# Tuning a minibinder against a DUF3253 domain-containing protein

The starting design was an 88-residue minibinder, modelled with its first and fourth helices against a DUF3253 domain-containing protein from a Rhodospirillaceae bacterium.

Target sequence: MNDAVPKPPPPELDPIAQAILDFLCLQEPPADVKPIEVAKFVATKRARRAASPNLWRRYLPAVRQQGKFLARQGRILIIHRGQPADPNSVKGLVRYRLVETDAKVDA

Starting design: SEEAKKRKKKLEKIVEKMEEEGPAPEPKETMKRIIEVLKKNPSIGDLENAKKQLKEVKGENPNDEFIKMLAEELIERAEDMIKAKKNQ

Co-folded model of the target and the binder:
């Protein structure tokens, strides 16, 4: 009874958050990605036909929101001007970088 | 200086990105005008005015995340330029 209650399993990721991680994992070699590139990736995956040229704009707010969420969790880094930035205060043009850990990669 | 040349290069890349990604016509033209001001060795007064205009563009386009991201980037760059001029 002295041990802290085990943490519940993490909640399922929002589909857009999962799309950020999936897109990052598809980069070979690993690369920092733009939120717009993730939004275009999502738009292409979800279109039943050829996506309209501007469909990605619908997903960009969610991508930015979920990018900050993942960065607060330590799953990605938000890169601003080539440097990791604080997800709680970062503004402007950014990229996302996957946080690579041996434990996460192996699991 | 070399830093000013690097800033100008980055501003040019932002313009290219706006043309490729296609933000709404009105905010795009306003932002292009502001970028041209930033490229031409602006005074602190010009920089403060550019920041004011960018904040207005951002507030006028609350549902356009791309415009907000661009405006935020340009505001920060204007602030950097103000700090650099005040440190001379």

Binder helix 4 made most of the contacts, running from Glu65 beside target Arg64, past target Leu93, to Asp80 beside target Arg81. From helix 1, Ile14 rested on target Leu93, and Glu21 met target Lys40, Trp56 and Arg57.

All structures and outcomes here are model predictions, and experiments might show otherwise. Each round was built on, and compared with, the best variant so far, called the working design.

## Helix 4 and the target loops

In round 1, Asp80Tyr was flagged for lower predicted affinity. Asp80 had formed a salt bridge with target Arg81, which a neutral tyrosine cannot make. The variant could not be placed reliably, so that explanation is an inference. Asp80 stayed.

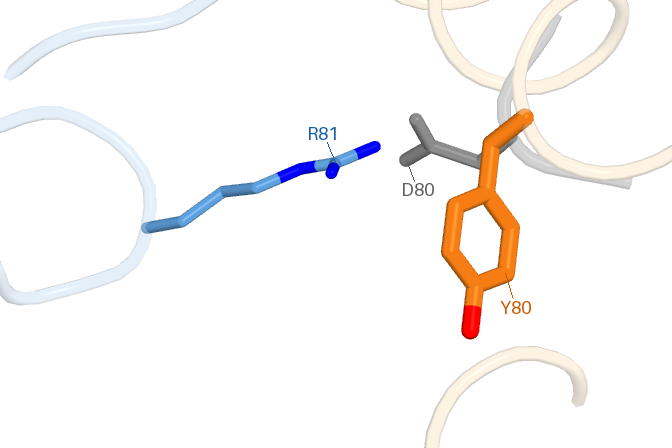
Asp80Tyr overlaid on the earlier pose near target Arg81, with the old side chain gray, the new one orange and target residues blue. Here and below, any dashes link polar atoms that lie close in one sampled model; the text counts only contacts that most of the models share.

Owing to Glu72Gln, the modelled complex weakened in round 2, and the mutation was dropped. Glu72 had paired with target Arg64, leaned on Lys91 and hydrogen-bonded to the Gly92 backbone. The new pose was uncertain, but glutamine is similar in size, suggesting that the lost charge mattered.

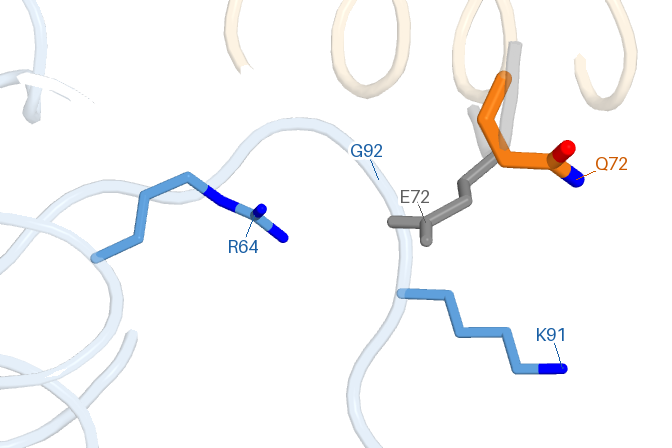
Glu72Gln with target Arg64, Lys91 and Gly92.

The call for Glu76Gln in round 3 was that predicted binding went down. Glu76 had hydrogen-bonded to target His80. An amide can make such bonds too, and without a dependable pose the cause remained unclear. The working design was unchanged.

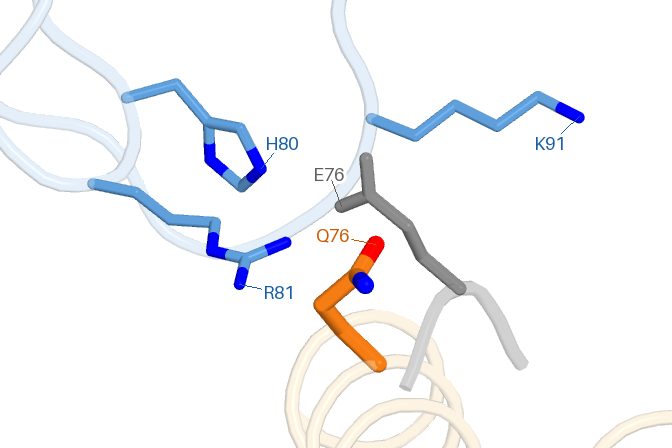
Glu76Gln with target His80, Arg81 and Lys91.

In round 4, Glu73Tyr left the binder's predicted hold looser and was set aside. Glu73 had lain against target Gly92 and Leu93, hydrogen-bonding to His80 and the Leu93 backbone. A bulky ring may fit that niche poorly, though its position was unresolved.

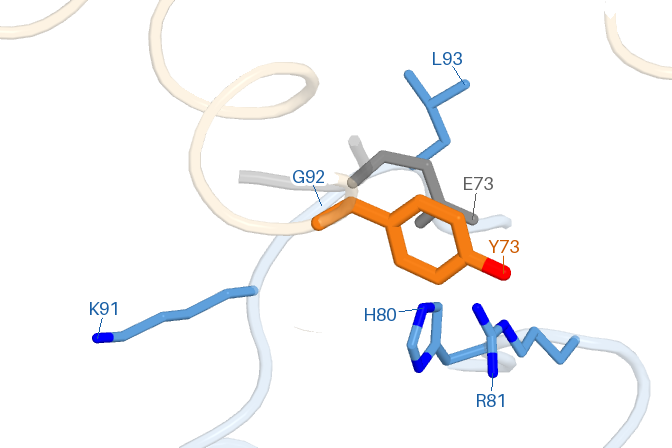
Glu73Tyr overlaid on the earlier pose, with target His80, Gly92 and Leu93.

Round 5 flagged Glu72Asp for higher predicted affinity, and it entered the working design. The shorter side chain still touched target Lys91 but gave up the Arg64 salt bridge and Gly92 hydrogen bond. Elsewhere, binder Lys17 no longer sat near target Lys34. Keeping an acid while easing that repulsion may have outweighed the lost bonds.

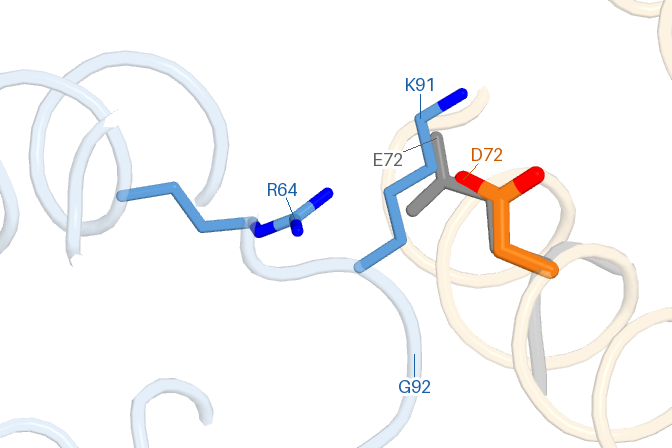
Glu72Asp with target Arg64, Lys91 and Gly92.

## Along the binding face of helix 4

With Leu70Phe in round 6, the modelled complex weakened. Leucine had only grazed target Leu93, whereas phenylalanine pressed against it, but binder Glu73 lost its packing against target Gly92. The larger ring may have disturbed its neighbor's fit, and Leu70 was retained.

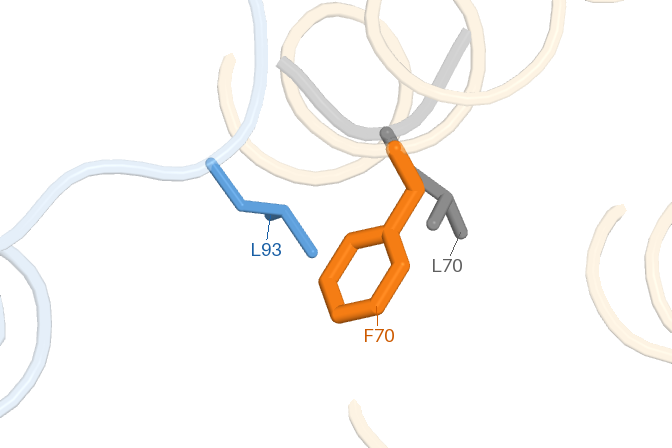
Leu70Phe with target Leu93.

For Glu65Lys in round 7, the prediction was sharply reduced binding. Glu65 had nestled against target Leu60, Pro61 and Arg64, forming a salt bridge with the arginine. No reliable pose emerged, but reversing the charge plausibly turned attraction into repulsion. Glu65 stayed.

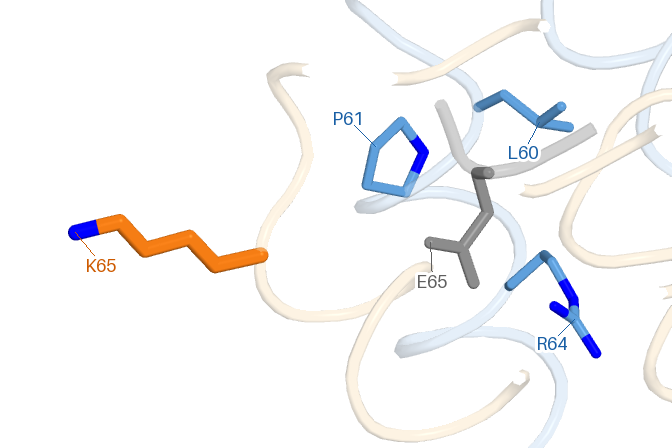
Glu65Lys overlaid on the earlier pose, with target Leu60, Pro61 and Arg64.

Lys10Glu+Glu76Ser left the predicted hold tighter in round 8, and both were carried forward. Position 10 had no consistent target contact before or after. Ser76 hydrogen-bonded to target Arg81, replacing the glutamate's bond to His80, and binder Ile14 regained contact with target Leu93. The small hydroxyl may suit this loop, but neither mutation was tested alone.

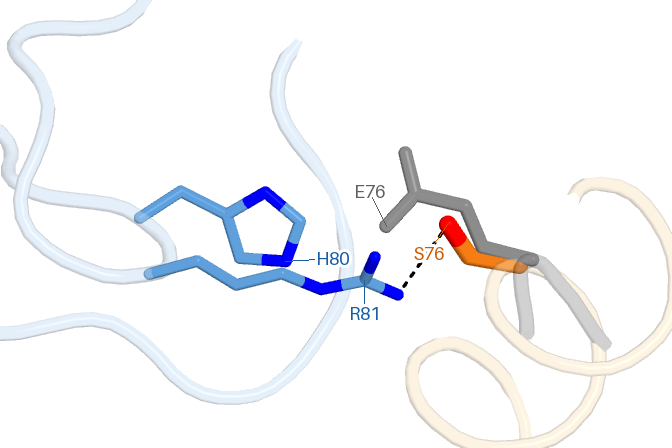
Glu76Ser with target His80 and Arg81.

In round 9, Glu73Ser was flagged for a large fall in predicted affinity and discarded. By then, Glu73 had added a salt bridge with target Arg81 to its contacts with His80, Gly92 and Leu93. Serine is uncharged and probably too short to span that network, although its placement was uncertain.

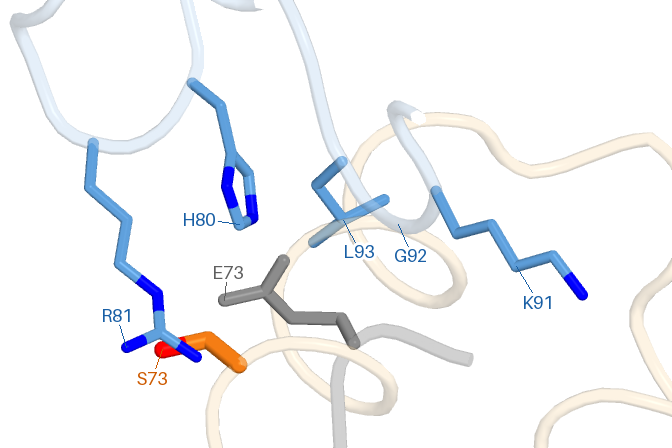
Glu73Ser overlaid on the earlier pose, with target His80, Arg81, Gly92 and Leu93.

Owing to Phe66Leu, the modelled complex strengthened in round 10, and Leu66 joined the working design. Phenylalanine had rested against target Ile36 and Trp56, while leucine only brushed those residues, Arg57 and Leu60. These lighter contacts do not explain the gain.

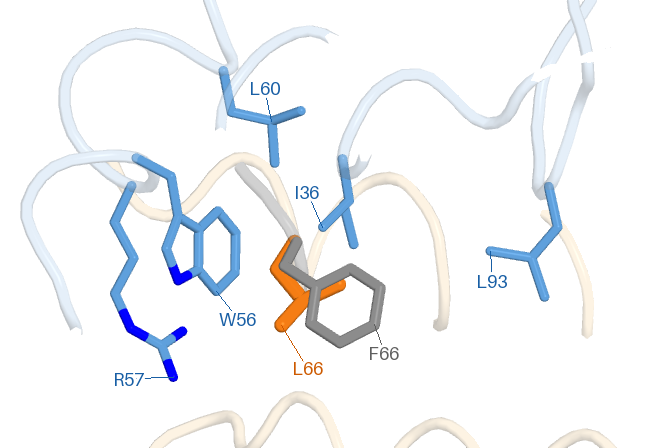
Phe66Leu with target Ile36, Trp56, Arg57 and Leu60.

The call for Leu70Met in round 11 was that predicted binding stayed about flat, so Leu70 remained. Leucine now sat against target Leu93, which methionine scarcely reached. Taken with the phenylalanine result, this suggests that closer packing here offered little benefit.

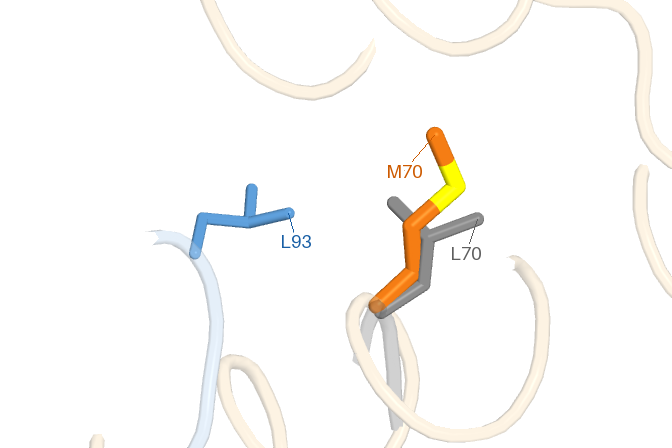
Leu70Met with target Leu93.

In round 12, Leu66Gln+Asp80Ala left the predicted hold far looser, and neither was kept. Glutamine put a polar group where leucine had skimmed target Ile36, Trp56, Arg57 and Leu60, a largely hydrophobic patch. Alanine removed the acid that paired with target Arg81. Either could have contributed, and the variant had no trustworthy pose.

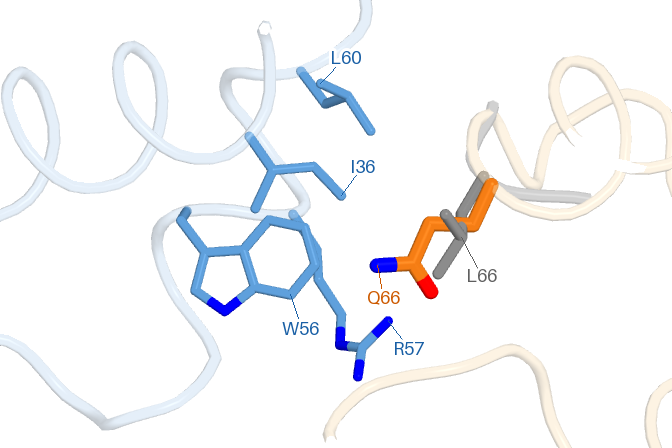
Leu66Gln overlaid on the earlier pose, with target Ile36, Trp56, Arg57 and Leu60.

## Charged positions on helices 1 and 4

Round 13 flagged Lys17Glu+Glu20Arg for much higher predicted affinity, and both entered the working design. Just beforehand, Lys17 had touched target Leu93 while lying near the positive Lys34 and Arg95. Glu17 made only glancing contact with target Lys34, Ile36 and Leu93. Glu20 had lacked a steady partner, and Arg20 brought its own positive charge near target Lys34. Relief of repulsion at position 17 is plausible, but the pair's effects were not separated.

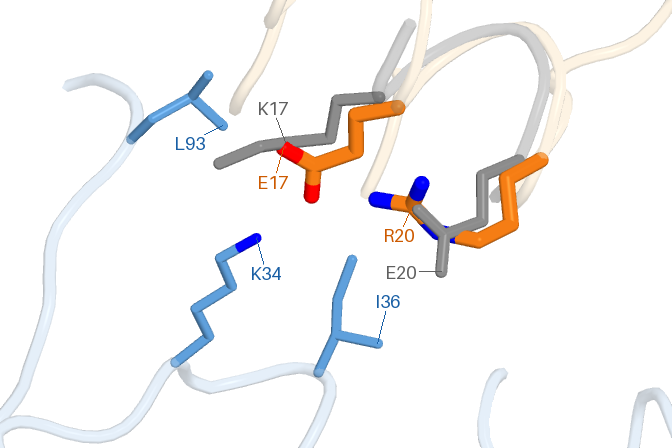
Lys17Glu+Glu20Arg with target Lys34, Ile36 and Leu93.

With Asp72Pro in round 14, the modelled complex weakened greatly. Asp72 had leaned on target Lys91, while the proline variant could not be positioned with confidence. Proline removes both the charge and a backbone hydrogen-bond donor, so it may also have distorted helix 4. Asp72 stayed.

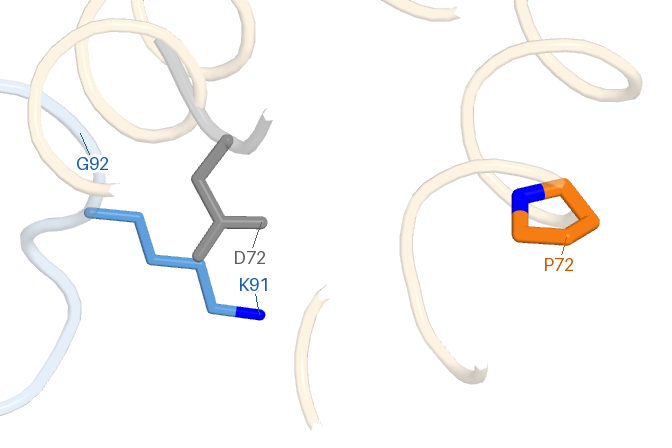
Asp72Pro overlaid on the earlier pose, with target Lys91 and Gly92.

For Glu21Arg+Arg77Lys in round 15, the call was a steep drop in predicted binding, and the pair was rejected. Arg21 kept the backbone hydrogen bond to target Arg57 and gained a bond to Asn54, but lost the glutamate's salt bridge with Lys40 and packing against Ile36 and Trp56. Binder Ile14 also came away from target Leu93. Lys77, like the arginine before it, lay against the similarly charged target Arg81, so the visible changes centered on position 21.

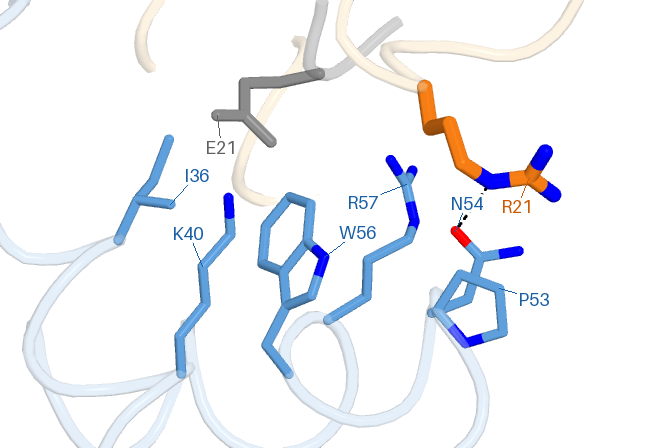
Glu21Arg with target Ile36, Lys40, Asn54, Trp56 and Arg57.

Glu73Gln left the predicted hold much looser in round 16 and was not adopted. Its pose was uncertain, but glutamine cannot reproduce the salt bridge with target Arg81 and may bond less well to His80 and the Leu93 backbone. Since tyrosine and serine had also lost ground, the carboxylate itself appeared important.

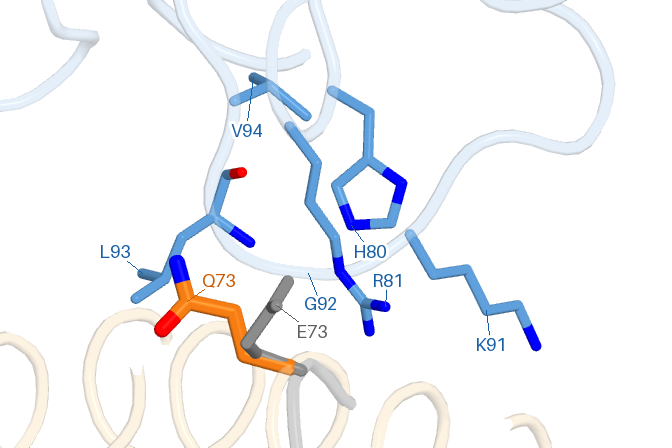
Glu73Gln overlaid on the earlier pose, with target His80, Arg81, Gly92 and Leu93.

In round 17, Arg20Trp+Glu65Asp was flagged for lower predicted affinity and set aside. Trp20 removed the positive charge near target Lys34 and grazed Arg57, while Asp65 preserved the contacts with target Leu60, Pro61 and Arg64. Binder Glu17 settled against target Lys34, but binder Glu21 lost its Lys40 salt bridge and Trp56 packing, and binder Met69 left target Leu93. Those indirect losses may explain the decline, and either mutation could have caused them.

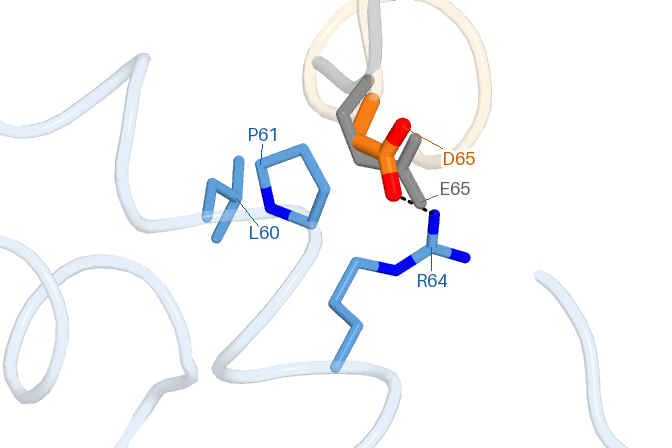
Glu65Asp with target Leu60, Pro61 and Arg64.

Owing to Glu21Arg alone, the modelled complex weakened severely in round 18, so Glu21 stayed. Arginine retained contact with target Ile36 and the backbone bond to Arg57, but lost the Trp56 packing and Lys40 salt bridge, placing a positive charge near Lys34 and Lys40. This mutation was therefore enough for a large loss without Arg77Lys, probably because the site favors an acid.

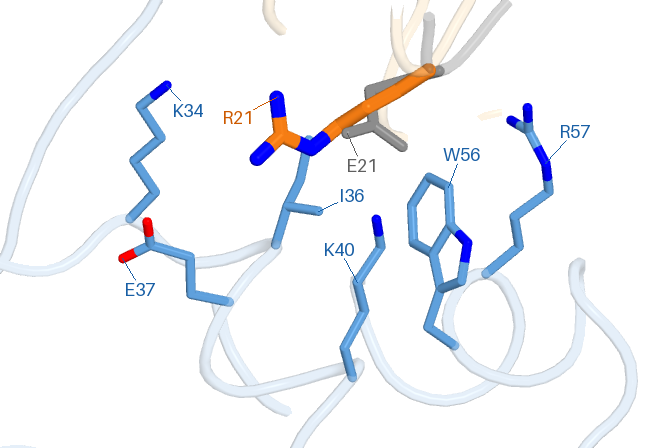
Glu21Arg with target Lys34, Ile36, Lys40, Trp56 and Arg57.

## The interface as a whole

The best design carried Lys10Glu+Lys17Glu+Glu20Arg+Phe66Leu+Glu72Asp+Glu76Ser. It was predicted to bind far better than the start, with a confidently modelled interface.

Final design: SEEAKKRKKELEKIVEEMEREGPAPEPKETMKRIIEVLKKNPSIGDLENAKKQLKEVKGENPNDELIKMLADELISRAEDMIKAKKNQ

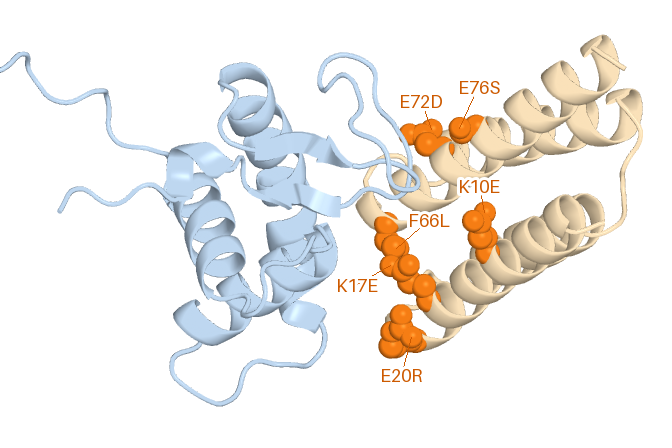
The final complex, with the target pale blue, the binder pale orange and side chains that differ from the start as orange spheres.

The predictions favor a binder that meets this target's lysines and arginines with well-placed acids. The strongest cases are binder Glu21 against target Lys40, Glu65 against target Arg64, and Glu73 against target His80, Arg81 and the Leu93 backbone. Aspartate is preferred at binder positions 72 and 80. Glu17 with Arg20, and Glu10 with Ser76, are supported only as pairs.

Among these charges, binder Ile14, Met69 and Leu70 provide hydrophobic cover for target Leu93, although the first two were never varied. Leucine is favored over phenylalanine at binder positions 66 and 70, with methionine tolerated at 70. The binder changes that the predictions most clearly discourage are positive charge at 21 or 65, replacement of Glu73, and proline at 72 within helix 4.